Q: The target is a helix-turn-helix domain-containing protein from Paenibacillaceae, possibly just one domain of it.

Target sequence: MSDRIYVKFYVDAVRSGLVADMGAERFQTLAVIASYMDANGRCFPSQETIAAALGIRRENANKRVKSLLAYKWRGRPVVTAERRRGRTEYTIDTEICFGMF

The starting design is a 63-residue minibinder: MSNRELFDLFMSGLEMMTTLARMQRRGELSGEERRDVEEAFEHFEEAANIIFRIRARRMREES

Predicted complex (target, then binder):
Amino acid sequence: MSDRIYVKFYVDAVRSGLVADMGAERFQTLAVIASYMDANGRCFPSQETIAAALGIRRENANKRVKSLLAYKWRGRPVVTAERRRGRTEYTIDTEICFGMF
Amino acid sequence: MSNRELFDLFMSGLEMMTTLARMQRRGELSGEERRDVEEAFEHFEEAANIIFRIRARRMREES
């Protein structure tokens, strides 16, 4: 029997004003990426996967991802990205909006 | 209900909670209302985590 890691949302992101500051588009994009988090906090959704989950064209998903990657809360990124073997690996800051369960 | 619909439901609830948080930051709530809103935040967190758990299981079954 294998258990999957479940993403946990921290409501303090709403209380603190982070969600309002980040904006709905960035937050929605972050939540989609976080849905693919593995046990090590790493996420590998393709741009096509992100676009499909958001219900938008790939080029618009690319713009949203770039905006999210540039976003910082109190000087800290909420997600980072690294290019590995022809795909993008995202790492979620698990102390902010979403953590592992 | 689809995984997309579950996510949209979460986003709709998040908008409501964001509005309540703004009202609280602006001092638009009485002491009793503030306590009620804090309870609503706790319940929303529980509901959101249930939604994410359901979505995660469905993604496993679709892979």

How does it sit on the target?

A: Every structure and binding change here comes from a computed model of the interface, not from measurement. The binder lays two helices against the target. On the first, F7, F10, M11 and L14 cover a largely hydrophobic patch that includes target F9, V14, F27, A31 and V32. The second runs from target V11 and R15 along the strand holding Y6, K8 and F9, with binder E45 and N49 hydrogen bonding to the target backbone. Each step mutates the incumbent, meaning the best design so far.

Q: The first step is E45L. The binder's glutamate rests against target V11 and hydrogen bonds to its backbone. How does the variant compare with the incumbent in affinity?

A: It is predicted to fall short, and no reliable binding arrangement emerges. Leucine cannot make that hydrogen bond, which this design may depend on, and its branched shape may fit poorly.

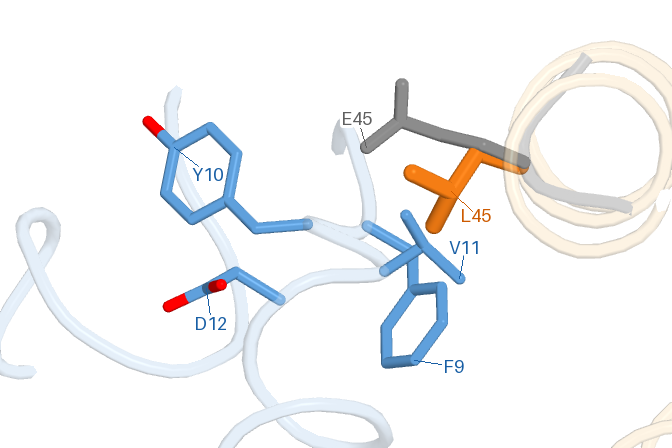
E45L laid onto the earlier design's pose, with the old side chain in gray, the new one in orange, and target F9, Y10, V11 and D12 in blue. Throughout, dashed lines are the polar contacts of just the one model drawn; some don't hold up in repeat predictions, and the text doesn't count them.

Q: Binder M17 only grazes target V14. Does M17R bind more tightly?

A: No, less tightly in the prediction, and its placement is uncertain. A charged side chain is probably unwelcome beside this nonpolar part of the target.

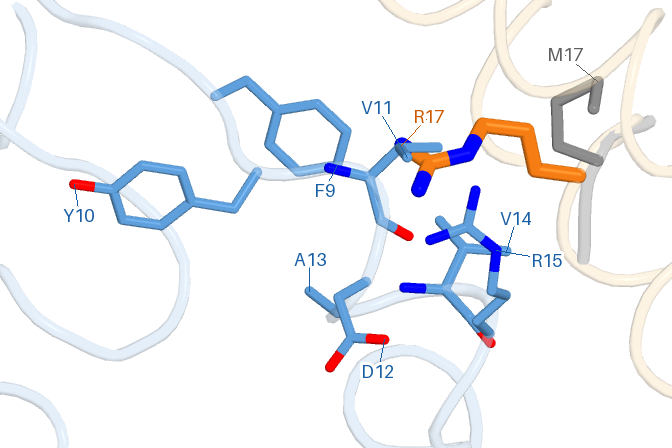
M17R laid onto the earlier design's pose, near target V11, V14 and R15.

Q: Binder F41 lies against target V11 and R15. Where does F41S stand relative to the incumbent?

A: Behind it in computed binding, with no dependable pose. Serine is small and polar, so it likely leaves bare the surface that the ring covers.

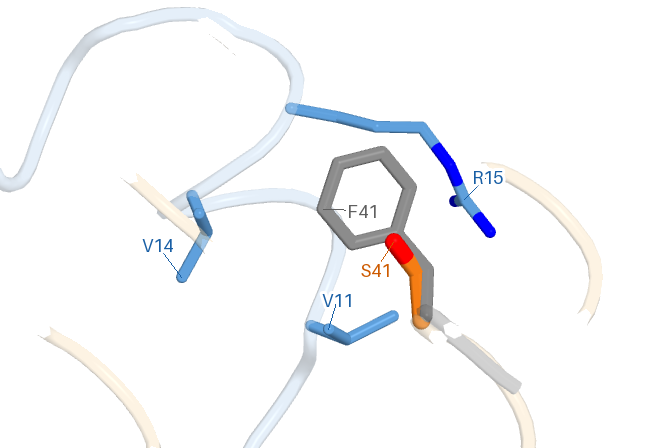
F41S laid onto the earlier design's pose, with target V11, V14 and R15.

Q: Binder N49 touches target K8 and hydrogen bonds to the backbone of target F9. Does N49R improve binding?

A: No, predicted binding declines, and the model cannot settle on a complex. Asparagine's short amide suits an exposed strand edge. Arginine may overreach it, and also brings positive charge toward the target's lysine.

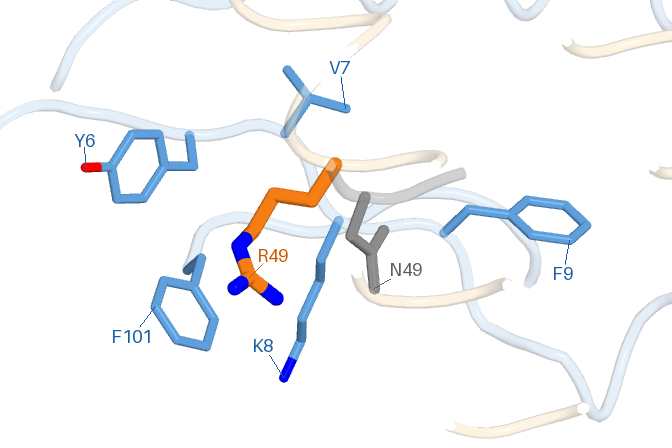
N49R beside target Y6, V7, K8 and F9.

Q: F52N replaces a binder ring that leans on target F98. How does its affinity compare?

A: It is expected to fall short of the incumbent's. The docking is again uncertain, but a small polar amide is presumably a poor substitute for contact between aromatic rings.

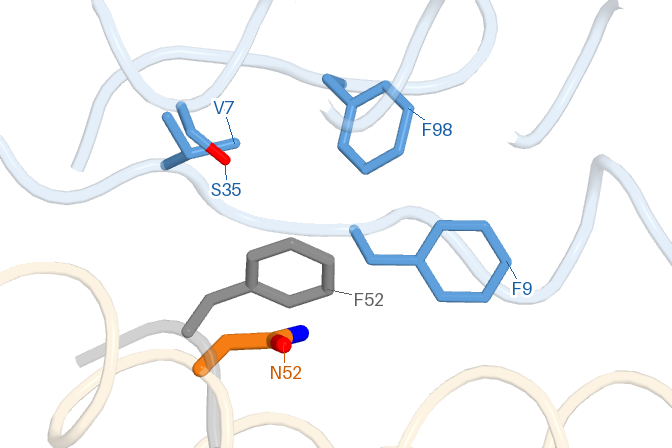
F52N laid onto the earlier design's pose, with target V7, F9, S35 and F98.

Q: Binder R57 hydrogen bonds to target Y6. Does R57V hold the target more tightly?

A: No, about as tightly, by the prediction. Valine just brushes the tyrosine, so that hydrogen bond appears dispensable. The incumbent keeps R57.

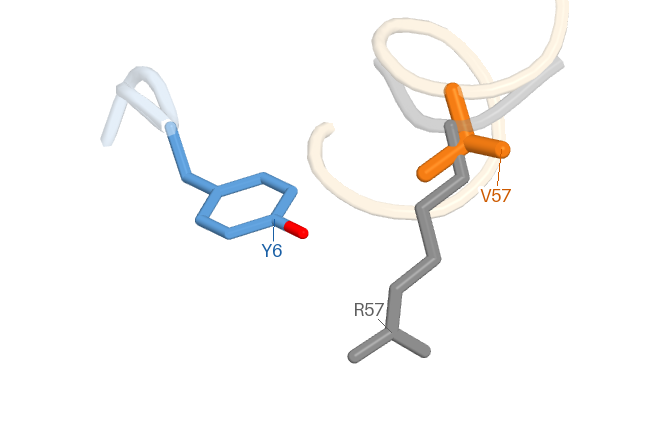
R57V next to target Y6.

Q: Binder M11 sits against target F27 and Q28. Where does M11F stand?

A: Ahead in modelled binding, and it becomes the incumbent. The new ring meets target Q28 and A31. Binder F7 shifts from those residues to target S35 and A53, while binder F10 gains target F98. A broad, rigid side chain seems to fill this helical surface better and let its neighbors reach farther.

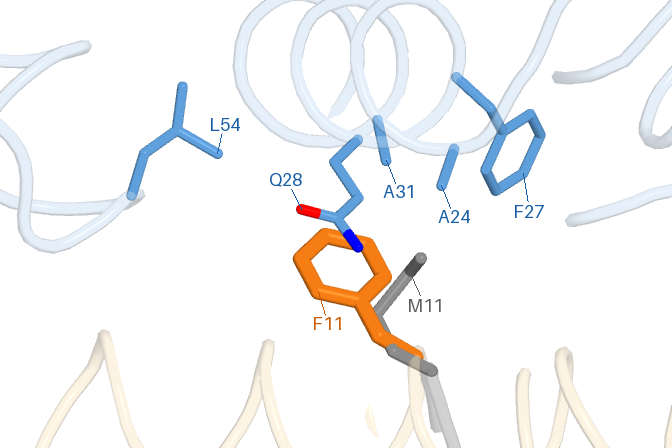
M11F among target A24, F27, Q28, A31 and L54.

Q: E45A shortens the binder glutamate that contacts target V11 and bonds to its backbone. Is binding improved?

A: No, it is predicted to decline sharply, with no trustworthy pose. Alanine is unlikely to crowd anything, so this incumbent seems to need the glutamate's contacts.

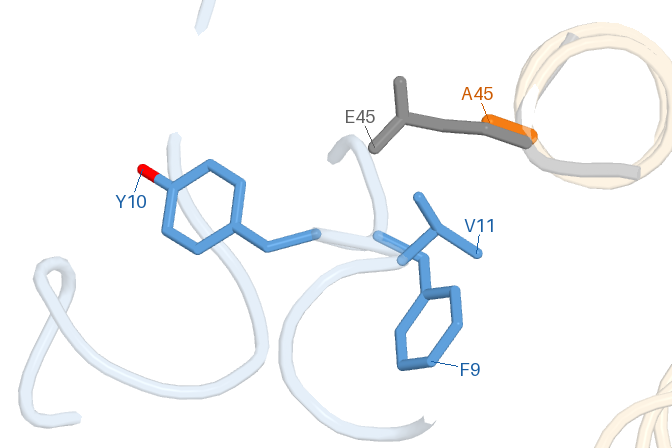
E45A beside target F9, Y10 and V11.

Q: Binder T18 makes only glancing contact with target V14, V19 and A20. How does T18V compare?

A: It outperforms the incumbent in predicted affinity and replaces it. Valine settles against target V19, and binder M17 now packs against target V14. Exchanging a hydroxyl for a methyl keeps the shape and probably suits these nonpolar neighbors better.

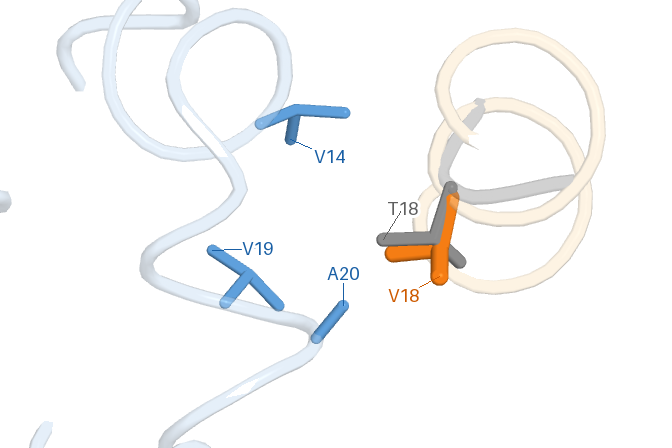
T18V with target V14, V19 and A20.

Q: Binder Q24 has no consistent contact with the target. Does Q24F bind more tightly?

A: No, far less tightly in the model. The phenylalanine makes no lasting contact either, so the interface contacts leave this loss unexplained.

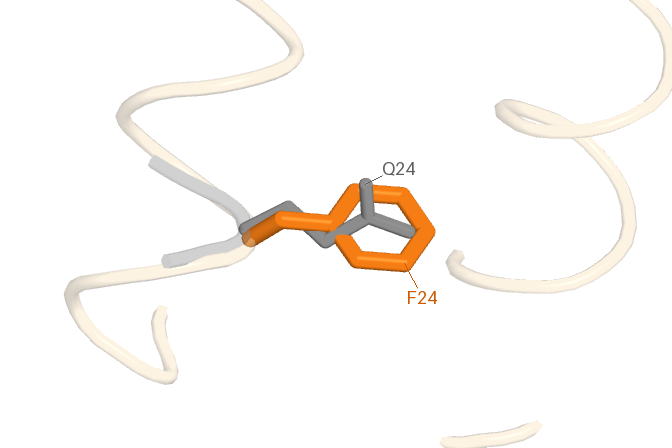
Q24F, with no target residue close enough to be drawn.

Q: Binder V18 rests on target V19. Where does V18S stand?

A: Far behind in computed binding. Serine only skims target V14 and V19. Binder L14 also loses target V19, and binder M17 loses its packing on target V14. With valine ahead of both threonine and serine, nonpolar bulk here appears to support the whole cluster.

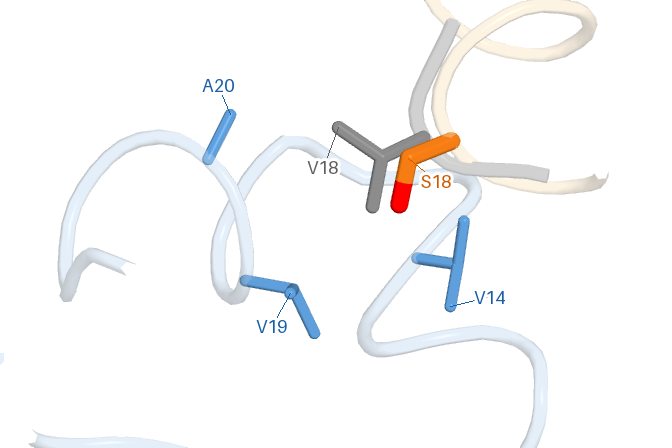
V18S with target V14, V19 and A20.

Q: E45F puts a ring where the binder's glutamate touches target V11 and bonds to its backbone. Does binding improve?

A: No, the prediction is a steep decline, and the variant cannot be placed with confidence. The ring gives up the hydrogen bond and is probably too large to sit so near the target backbone.

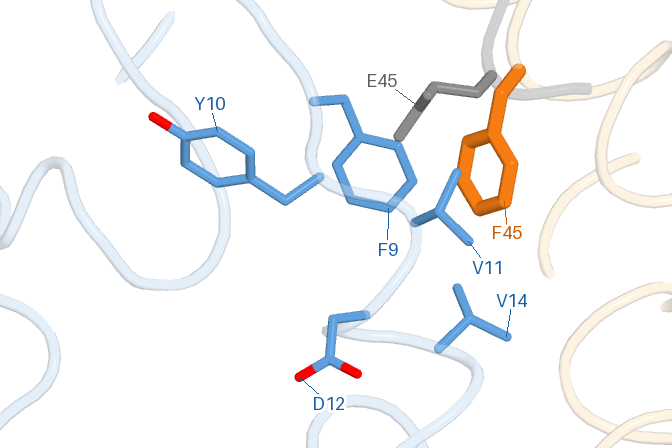
E45F near target F9, Y10, V11, D12 and V14.

Q: F7W/L14A/M17I changes three binder residues together. F7 touches target V32, S35 and A53, L14 touches target F9, V19 and F27, and M17 touches target V14. How does this variant compare?

A: It outperforms the incumbent in the prediction, and all three mutations carry forward. On the target, W7 keeps the old ring's partners and adds A31, A14 retains only F27, and I17 stays on V14. Binder R4 and the backbone of binder F11 gain hydrogen bonds, to the backbone of target A52 and to target Q28 respectively. Binder F10 trades target F9 and F98 for A31. A larger ring combined with a smaller residue farther along may reseat the helix, but no single mutation can take the credit.

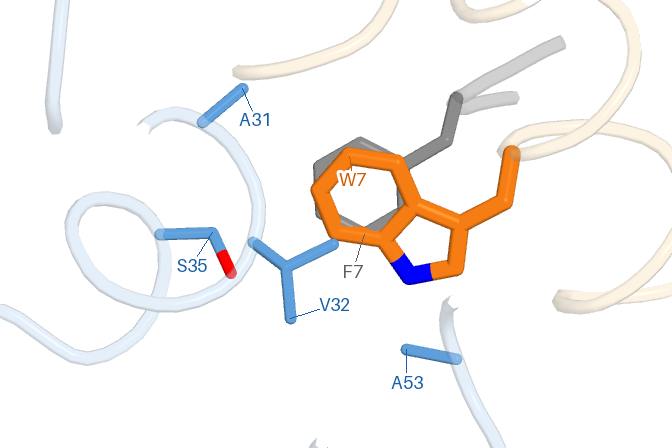
F7W with target A31, V32, S35 and A53.

Q: Binder R25 lightly touches target G17, A20 and D21. Does R25K bind more tightly?

A: No, predicted binding is about the same, so R25 stays. Lysine makes no persistent contact, and binder F52 loses target A31. The arginine's light contacts seem to contribute little.

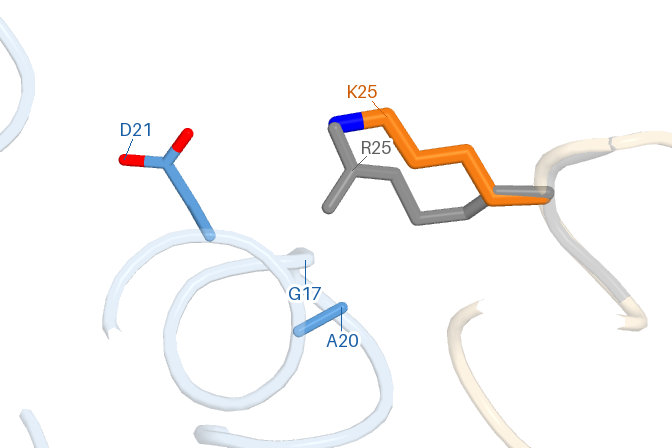
R25K near target G17, A20 and D21.

Q: In the current incumbent, binder E45 lies against target F9 and V11 and hydrogen bonds to the V11 backbone. Where does E45A stand here?

A: Ahead in predicted binding, making it the new incumbent. Alanine keeps contact with target F9 and V11 without the hydrogen bond, although binder A48 loses target F9 and binder F52 loses target S35.

The same mutation is strongly unfavorable in the earlier design, which lacks T18V and F7W/L14A/M17I. Perhaps the remodelled first helix holds the pose well enough to spare the hydrogen bond, and a small residue then avoids the cost of burying a charge. A mutation's effect can depend on the rest of the binder.

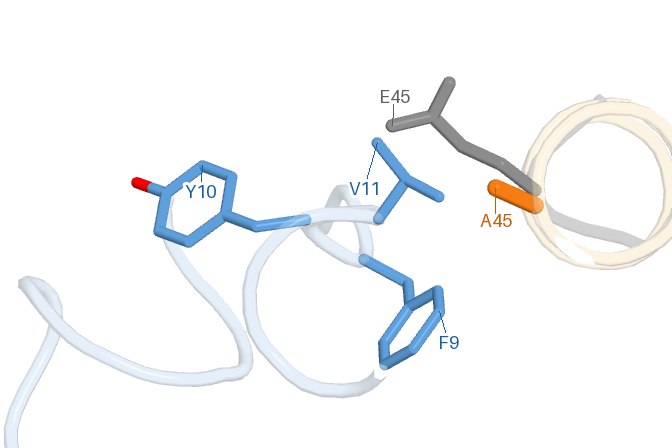
E45A with target F9, Y10 and V11.

Q: Binder R25 now rests against target G17. Does R25M improve binding?

A: No, computed binding is on a par, and the incumbent stands. Methionine merely brushes target G17 and A20. Since arginine, lysine and methionine fare alike, charge seems unimportant here.

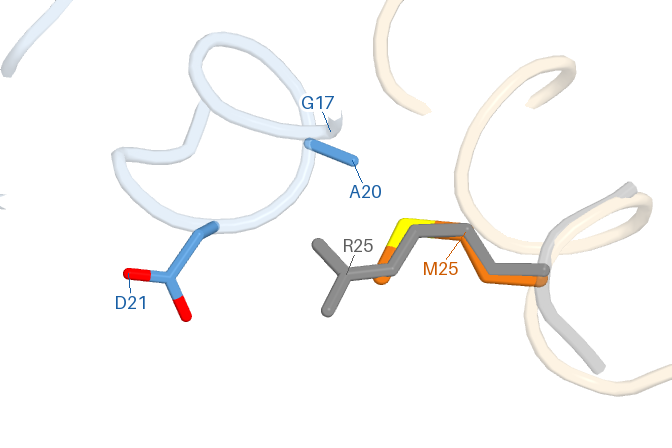
R25M near target G17, A20 and D21.

Q: Binder F41 now contacts target V14. How does F41L compare in affinity?

A: It falls short in the prediction. Leucine still reaches target V14, so the contacts alone do not show why. Given the loss with serine too, the position probably needs a ring's broad surface.

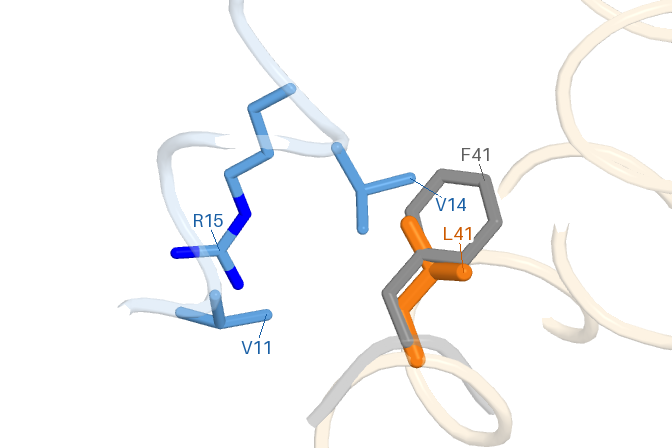
F41L with target V11, V14 and R15.

Q: Binder A45 sits against target F9 and V11. Does A45I bind more tightly?

A: No, it is expected to bind much less tightly. Isoleucine touches the same residues, so the likely problem is too little room, which would also fit the losses with leucine and phenylalanine.

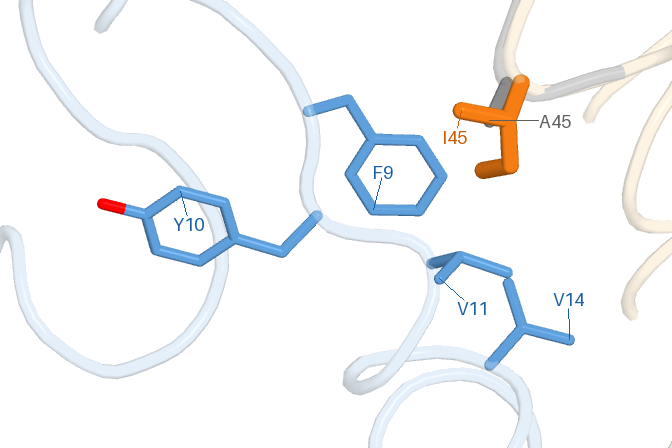
A45I beside target F9, Y10, V11 and V14.

Q: Binder A21 is in faint contact with target V14 and A20. Where does A21Q stand?

A: Far behind in modelled binding. Glutamine presses against both residues. Binder V18 moves from target G23 to A20, and binder R22 loses its packing on target A20. The longer, polar side chain may wedge the helix out of position, so added contact need not mean a better fit.

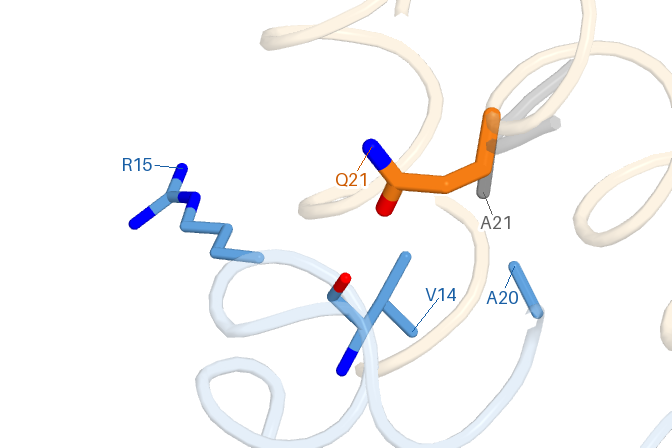
A21Q with target V14, R15 and A20.

Q: Which design is best overall?

A: The one carrying F7W/M11F/L14A/M17I/T18V/E45A. Its predicted binding is far better than the starting design's, and its interface is modelled with confidence.

Final sequence: MSNRELWDLFFSGAEMIVTLARMQRRGELSGEERRDVEEAFEHFAEAANIIFRIRARRMREES

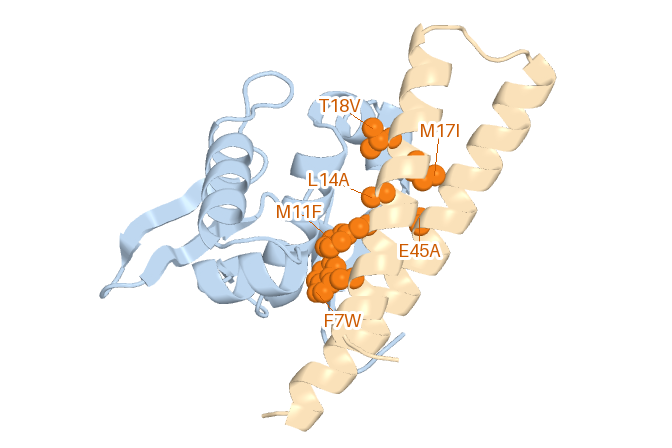
The whole final complex, with the target in pale blue, the binder in pale orange, and side chains that differ from the start as orange spheres.

Q: What does this target want from a binder?

A: The predictions favor broad hydrophobic coverage of its helices. Binder W7, F10 and F11 together cover target F27, Q28, A31, V32 and A53, while compact, nonpolar I17 and V18 meet target V14 and V19. Binder W7, A14 and I17 are supported only as a set.

On the binder's second helix, the predictions favor aromatic rings at 41 and 52, facing target V14 and F98, and asparagine at 49 to bond with the backbone of target F9. Binder E38 and E42 form salt bridges with target R15, though their contribution is untested. Binder positions 25 and 57 tolerate the replacements tried.

Small residues are favored at binder 21 and 45, but alanine at 45 helps only with the remodelled first helix. Without that, glutamate is preferred. The predictions argue against bulky hydrophobic residues at binder 45, glutamine at 21, arginine at 17 or 49, phenylalanine at 24, and small polar residues at 18, 41 or 52.